Substitutions in a minibinder against a ClpX-type ZB domain-containing protein

The target is a ClpX-type ZB domain-containing protein from Phycisphaerae.

Target sequence: MFKPGTDENNVQMSDVLCDFCHREWTDELPLLEGHRGRMICGNCLSIAYQLLANERSSNAEAGYTCTLCREGPEDRAALDRTEERGWASPATGAAVCARCVRQAAGALHKDPDFPWSKPPRVAPS

Starting binder sequence: SARDIMMELLMKLFTLPKIALRAARLAKAGGPAYEAALKEFSDTVNEILDFIKEEYGATEKELEEVREESAKQPLMAPQIQLKLVNKKVKEMNQ

Predicted complex (target, then binder):
């Protein structure tokens, strides 16, 4: 998303924010997924991946709309994905589905120039 | 919309510093990987300049100047190219 108050006549690269934490773009560049400048930064992707992939848990409401692919519960039901886990950012309330998180993680993991890697699974205690 | 076009530009610009840094890391050794990084950087700059020409109406003279500056200062290439876009946007709003 663009930072509120962005000067349309003098846009800076720092005017681009992560939709999930509202921090400015850094070396942890958000992956654009789906529509019109929706962004996730590497830090939020790591947190979402830990909950959704490593812990196989969900904290999003069942009726959530994914910020990256824009699918709501009806869209997922039509695709036989009614039980799709979602992460909701505590900072902004924006939610992302596990499918988008896996796709983003796979894309960034393959990128030789992006300094992001999958968070390790926590060892059983 | 104008915001959607600007976001698309910015996403392209964000790719340049990573390629430039990879080329810088490879420069001492040189070889095929270094040459591939230089080509990827040049190809990406040309793609971005084609986008700026098409969407913002930059002239061939303006594009050639920015291409040369981007090659001389690869890590500053995004800022150099964005400066041209901001100039063209100001011109459109006059």
């Amino acid at each position: 998303m663009f930072k509120p108050g962005t000067d349309e006549n003098n846009v800076q690269m720092s005017d681009v924010l992560c939709d999930f934490c509202h921090r400015e773009w850094t070396d942890e560049l958000p992956l654009l997924e789906g529509h019109r400048g929706r962004m996730i930064c590497g830090n939020c992707l790591s947190i979402a991946y830990q909950l959704l992939a490593n812990e196989r848990s969900s904290n999003a409401e069942a009726g959530y709309t994914c910020t990256l692919c824009r699918e709501g519960p009806e869209d997922r039901a039509a695709l036989d994905r009614t039980e799709e886990r979602g992460w909701a950012s505590p900072a902004t309330g924006a939610a992302v589905c596990a499918r988008c998180v896996r796709q983003a993680a796979g894309a960034l993991h393959k990128d030789p120039d992006f300094p992001w890697s999958k968070p390790p699974r926590v060892a059983p205690s | 919309s104008a915001r959607d076009i600007m976001m698309e530009l910015l996403m392209k610009l964000f790719t340049l510093p990573k390629i430039a840094l990879r080329a810088a890391r490879l420069a001492k050794a040189g070889g095929p990987a270094y040459e591939a990084a230089l080509k990827e950087f040049s190809d990406t700059v040309n793609e971005i300049l084609d986008f700026i020409k098409e969407e913002y109406g930059a002239t061939e003279k303006e594009l050639e100047e920015v291409r040369e500056e981007s090659a001389k200062q690869p890590l500053m290439a995004p800022q150099i190219q964005l400066k041209l876009v901001n100039k063209k946007v100001k011109e459109m709003n006059q």

All structures here, and all judgments of whether a change strengthens, weakens or maintains binding, are computed rather than measured.

Trial 1. Against the target, the R3E variant is predicted to perform far worse than the starting design. In the binder's first helix, R3 rests against target F2 and forms a salt bridge with target E8. Glutamate still reaches F2, but it loses the bridge and brings a negative charge to an acidic neighborhood, which likely explains the drop. The starting sequence remains the working design.

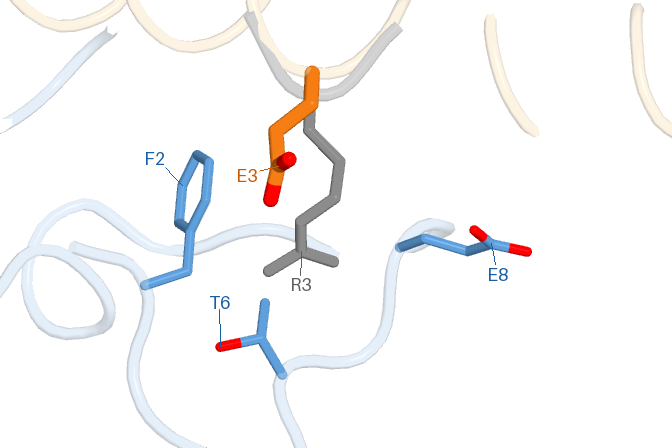
R3E beside target F2, T6 and E8, with the old side chain in gray, the new one in orange and target residues in blue. In every panel, a dashed line is a polar contact in that particular model; some don't hold up in repeat predictions, and the text doesn't count them.

Trial 2. For the P17H variant, binding to the target probably improves. P17, in the first helix, has no lasting contact with the target, whereas histidine hydrogen-bonds to target D27. Binder L10 also picks up a contact with target V11. The new bond may account for the gain, and replacing proline, which cannot donate a backbone hydrogen bond, may also steady the helix. P17H enters the working design.

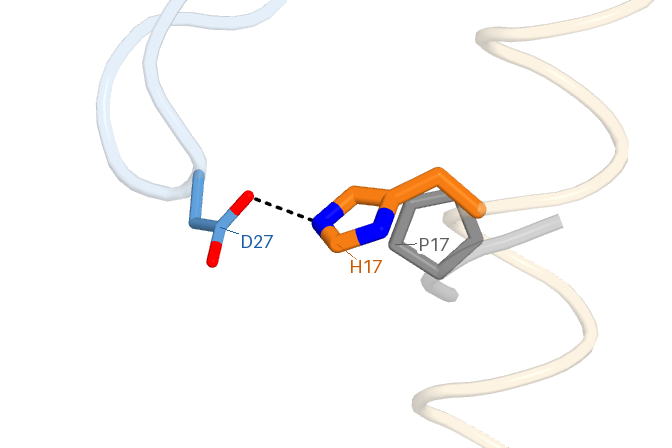
P17H shown with target D27.

Trial 3. Combining F14M and L21I, both in the first helix, is predicted to destabilize the complex. Binder F14 lies against target M13, V16 and W25; methionine keeps W25 and reaches M39 but leaves M13 and V16. Isoleucine only grazes target D27, which L21 packed against. Binder H17 now packs against D27, while binder R25 loses its salt bridge to target D113. Poorer packing at either position could be responsible, and neither substitution is kept.

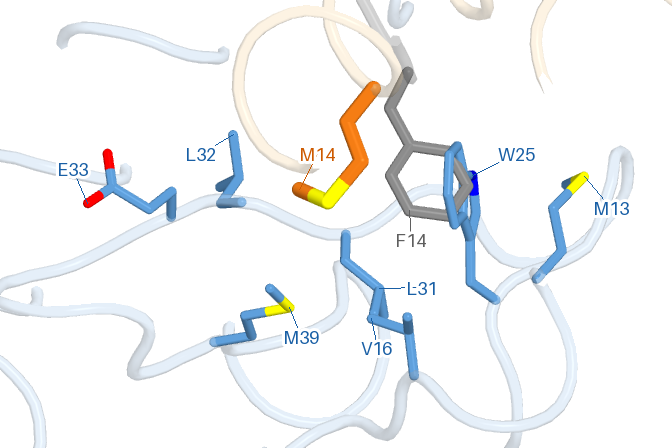
F14M among target M13, V16, W25, L31, L32, E33 and M39.

Trial 4. The L10M variant is expected to perform on par with the working design. Binder L10 sits in a hydrophobic cluster with target F2, V11, M13 and V16, and methionine touches the same residues. A flexible, nonpolar side chain of similar size apparently fills this space equally well. With nothing gained, leucine stays.

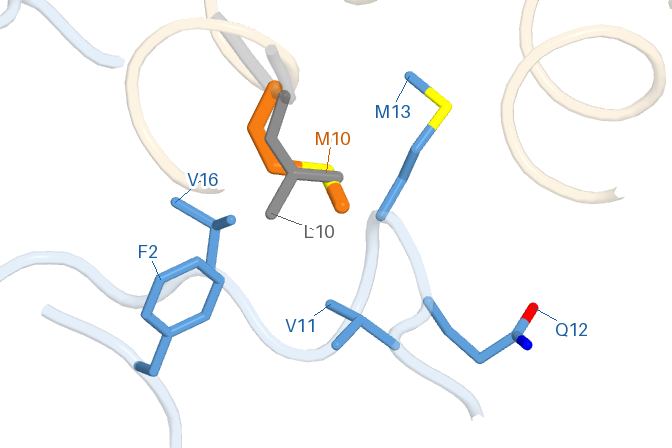
L10M among target F2, V11, Q12, M13 and V16.

Trial 5. With R3E and L82Y together, binding probably deteriorates sharply. The pair removes the arginine that bridges to target E8 and replaces the leucine in the fourth helix that lies against target Q12. The variant cannot be placed reliably on the target, so its contacts are unknown. Because R3E was already very costly alone, this trial says little about tyrosine. The pair is set aside.

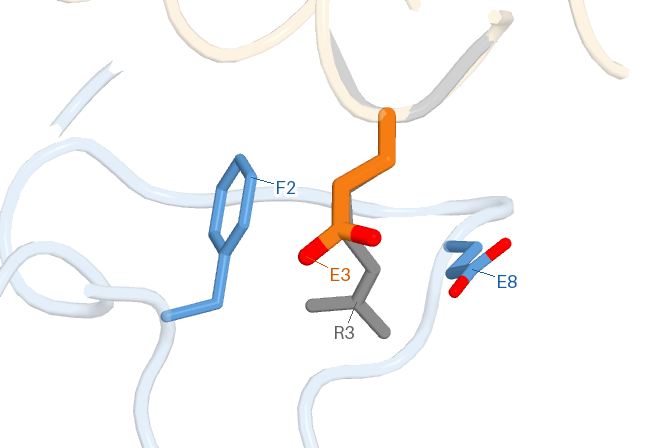
R3E near target F2 and E8, with the variant laid onto the earlier design's pose.

Trial 6. Pairing K18Y with P78L greatly destabilizes the modelled complex. Binder K18 forms a salt bridge with target D111 and lies along D113, while P78, in the fourth helix, touches target M13. Tyrosine cannot supply lysine's charge, and leucine changes the shape presented to M13. Either could matter, but no dependable bound structure emerges to show how. The working design is unchanged.

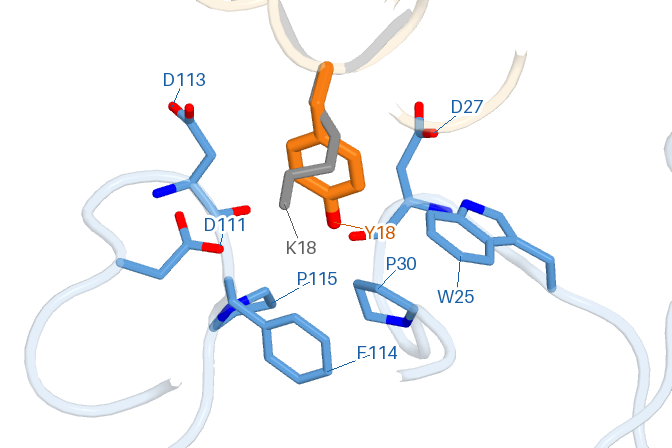
K18Y near target W25, D27, D111, D113 and F114, with the variant superposed on the earlier design's pose.

Trial 7. Against the target, the L13Y variant is predicted to do about as well as the working design. Leucine and tyrosine at this first-helix position both pack against target M13, and binder N86 adds a contact with target N9. The position seems to have room for a ring, although the extra bulk finds no new partner. L13 is retained.

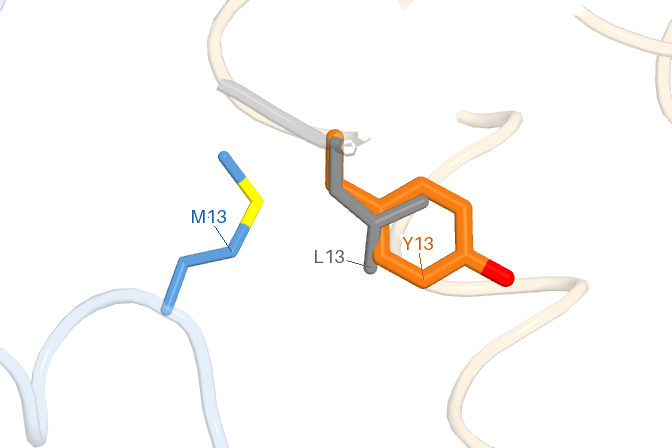
Binder L13Y next to target M13.

Trial 8. For the variant with H17G and P78M, binding probably weakens a great deal. Glycine gives up the hydrogen bond to target D27 and tends to loosen helices. Methionine at 78 contacts target W25, where proline touched M13. Binder L82 now reaches M13, but binder M7 loses target V16 and binder L10 loses M13. The hydrophobic center appears disturbed, though the blame cannot be divided between the substitutions. Both are dropped.

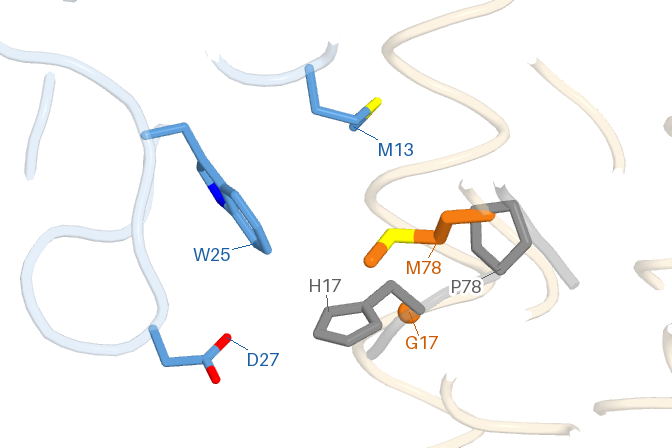
P78M and H17G with target M13, W25 and D27.

Trial 9. Introducing R3N and R22F is computed to destabilize the complex severely. Asparagine at 3 loses the salt bridge to target E8 and hardly reaches F2. Phenylalanine at 22, farther along the first helix, trades a salt bridge with target D113 for packing against P112, and binder R25 loses its own bridge to D113. Both substitutions remove positive charge that faces acidic loops, a plausible shared cause. The arginines stay.

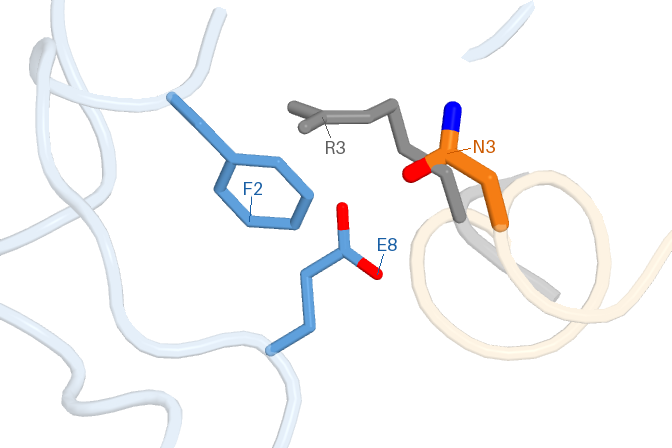
R3N beside target F2 and E8.

Trial 10. The variant carrying M7K and N86T is predicted to fall far below the working design. Binder M7 nestles among target F2, V16, G37 and M39; lysine keeps only F2 and puts its charge near target R38, where repulsion is likely. In the fourth helix, threonine still touches target N10 but lacks the hydrogen bonds that N86 made to N10 and the V11 backbone. Binder V89 gains contact with target N9. Either substitution could explain the decline, and neither is adopted.

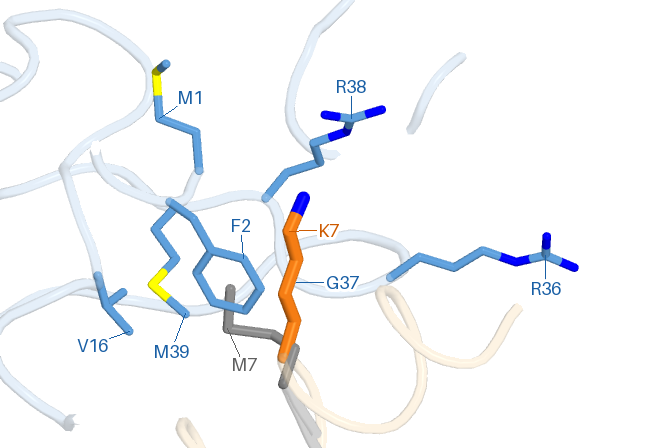
M7K among target M1, F2, V16, R36, G37, R38 and M39.

Trial 11. For the L21E variant, binding probably deteriorates markedly. Binder L21 packs against target D27, so glutamate here brings negative charges close together. The salt bridge from binder R25, one helical turn away, to target D113 also disappears. As this substitution is made alone, it is good evidence that an acid is unwelcome at 21, most likely through repulsion. Leucine remains in the working design.

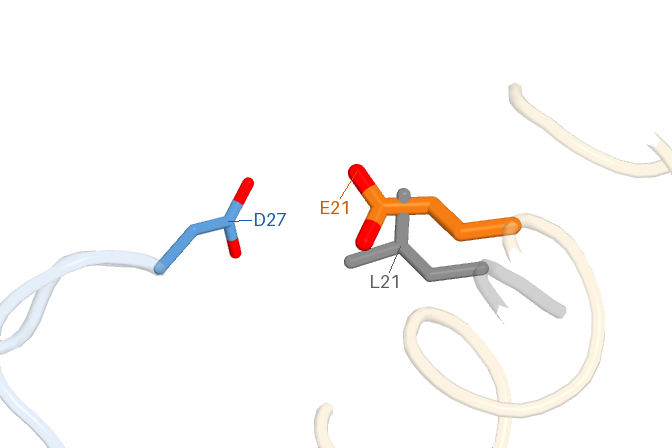
L21E facing target D27.

Trial 12. On its own, F14V strongly destabilizes the predicted complex. The short, branched valine still touches target W25 but no longer reaches M13 or V16, and binder P78 also loses M13. Methionine gave up M13 and V16 too in trial 3, which suggests that the broad phenylalanine ring is what spans this hydrophobic patch. F14 is kept.

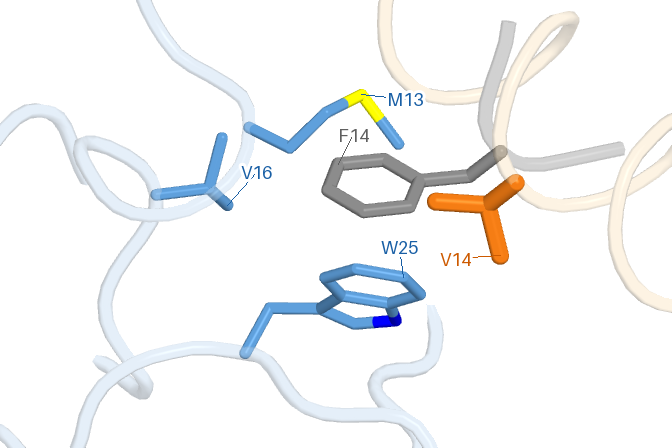
F14V with target M13, V16 and W25.

Trial 13. Against the target, the variant with H17Y and N86F is expected to perform much worse than the working design. Tyrosine replaces the histidine bonded to target D27, and phenylalanine has no polar group to reproduce the bonds from binder N86 to target N10 and the V11 backbone. The larger rings may also fit poorly, but the binder's placement is too uncertain to tell. Neither is carried forward.

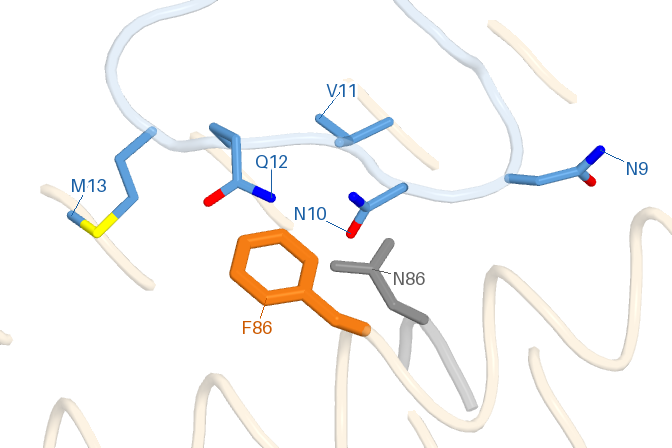
N86F near target N9, N10, V11, Q12 and M13, with the variant overlaid on the earlier design's pose.

Trial 14. With R22K and L82F, binding probably suffers a large loss. Lysine preserves the charge that binder R22 offers target D113, though with less reach and fewer hydrogen-bond donors. Phenylalanine keeps position 82 nonpolar but is bulkier than the leucine against target Q12. Both look conservative, yet no trustworthy arrangement of the complex results, so contacts cannot explain the loss. The working design stands.

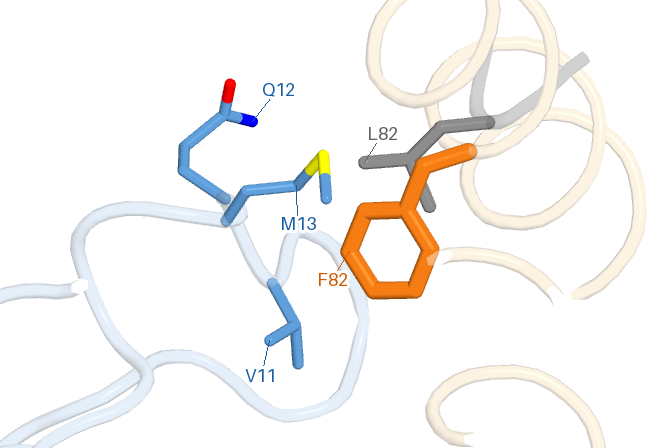
L82F beside target V11, Q12 and M13.

Trial 15. Making R3F and N86Q together is predicted to destabilize the complex greatly. Phenylalanine cannot form the salt bridge that binder R3 makes with target E8. Glutamine keeps the amide of N86 but extends it by a carbon, which might misalign it with target N10 and the V11 backbone. These remain chemical inferences, since the binding geometry is unresolved. Both substitutions are discarded.

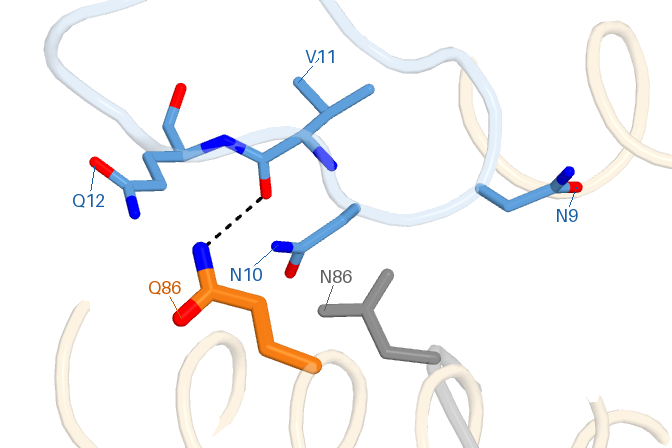
N86Q alongside target N9, N10, V11 and Q12.

Trial 16. The variant with L21K and K28E is predicted to outperform the working design. Where leucine simply packed against target D27, lysine forms a salt bridge with it and hydrogen-bonds to its backbone. Binder H17 switches from hydrogen bonding to packing against D27, binder K18 gains contact with target F114, and binder N86 with target N9. Position 28, also in the first helix, has no persistent target contact before or after. Charge pairing at 21 would fit the opposite result for L21E, but an indirect contribution from K28E cannot be excluded. Both substitutions join the working design.

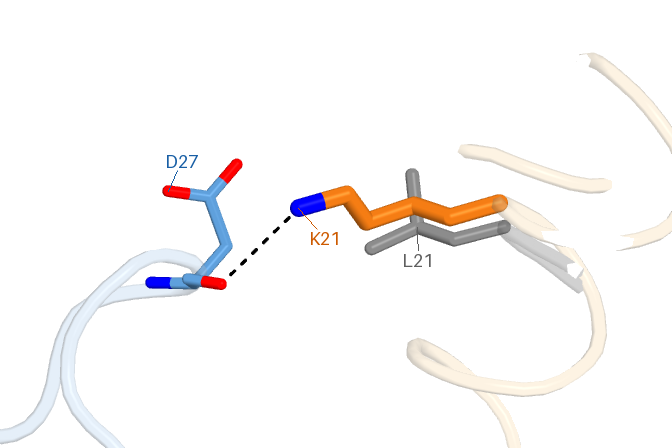
L21K facing target D27.

Trial 17. For the variant with R3Y and L82H, binding probably declines steeply. Tyrosine removes the charge paired with target E8, and histidine puts a polar ring where leucine met target Q12. No reliable picture of the new contacts is available. The result agrees with the earlier losses of binder R3 but does not separate the two effects, and neither substitution is kept.

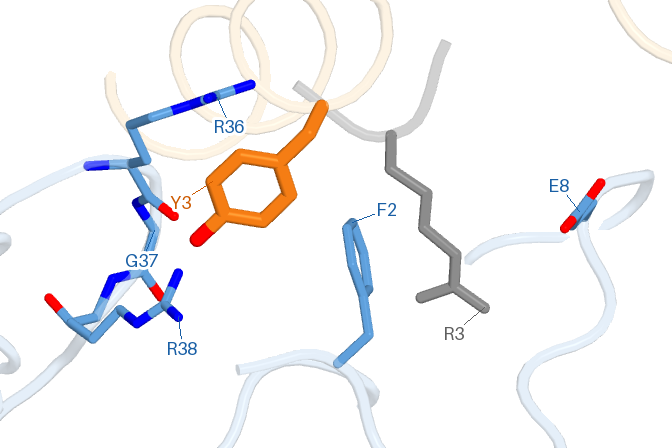
R3Y near target F2, E8, R36, G37 and R38, with the variant laid onto the earlier design's pose.

Trial 18. L82Q alone substantially destabilizes the modelled complex. Glutamine still packs against target Q12 and even adds a hydrogen bond to the target's V11 backbone. In the first helix, however, binder M6 loses target F2, and binder M7 and L10 lose target V16. Leucine's particular shape may help seat both helices, which would also fit the results with rings at 82. A new hydrogen bond need not repay lost packing elsewhere, and L82 stays.

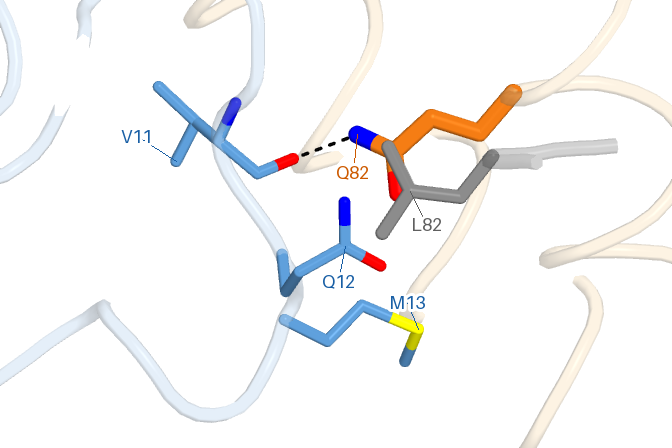
L82Q beside target V11, Q12 and M13.

Trial 19. Against the target, the variant with R3L and L82Y is computed to perform far worse than the working design. Leucine offers no charge to target E8, and tyrosine brings a larger, rigid side chain to target Q12. Without a credible bound structure, the cause cannot be pinned down, although each position has already proved sensitive when changed alone. The pair is not taken up.

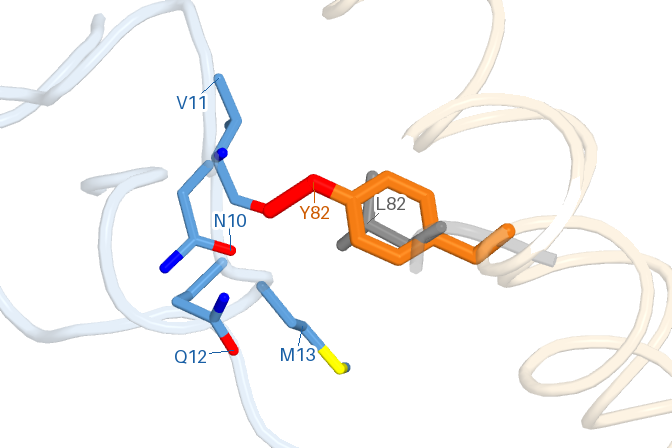
L82Y beside target N10, V11, Q12 and M13.

The best design overall comes from trial 16 and carries P17H, L21K and K28E. Its modelled interface is confident, and it is predicted to bind far better than the starting design.

Final binder sequence: SARDIMMELLMKLFTLHKIAKRAARLAEAGGPAYEAALKEFSDTVNEILDFIKEEYGATEKELEEVREESAKQPLMAPQIQLKLVNKKVKEMNQ

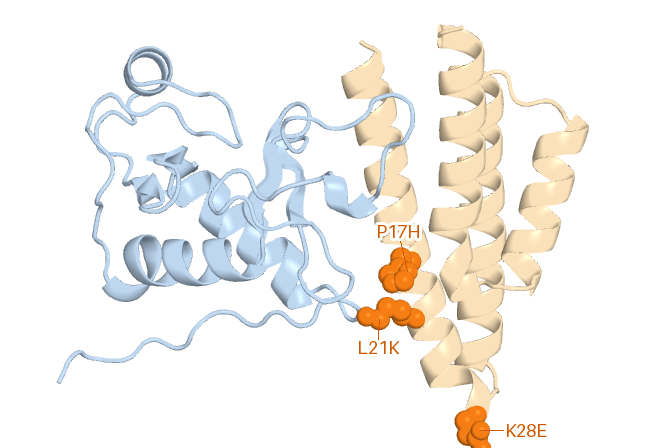
The whole final complex, with the target in pale blue, the binder in pale orange and the side chains that differ from the start as orange spheres.

For this target, the predictions favor a hydrophobic center flanked by complementary charges. Binder M6, M7, L10, M11 and F14 cover the surface formed by target F2, V11, M13, V16, W25 and M39. Position 14 does best with its large aromatic ring, while position 10 accepts methionine and position 13 accepts tyrosine.

Around that center, the favored side chains are mostly positive: binder R3 for target E8, K21 for D27, K18 for D111, and R22 and R25 for D113. Binder D4 supplies the reverse pairing with target R36, though it was never varied. Histidine is preferred to proline at 17, where it finally rests against target W25 and D27. In the fourth helix, the models favor keeping L82 against target Q12, along with P78 on M13 and N86 by the N9 to V11 loop, although positions 78 and 86 were changed only in combinations. Binder N93, untested, hydrogen-bonds to target N9.

The clearest things to avoid, according to the predictions, are an acid at 3 or 21, a small side chain at 14 and glutamine at 82. The paired substitutions also argue, less directly, against a positive charge at 7, rings at 82 and removing any of the positive charges that face the target's acidic loops.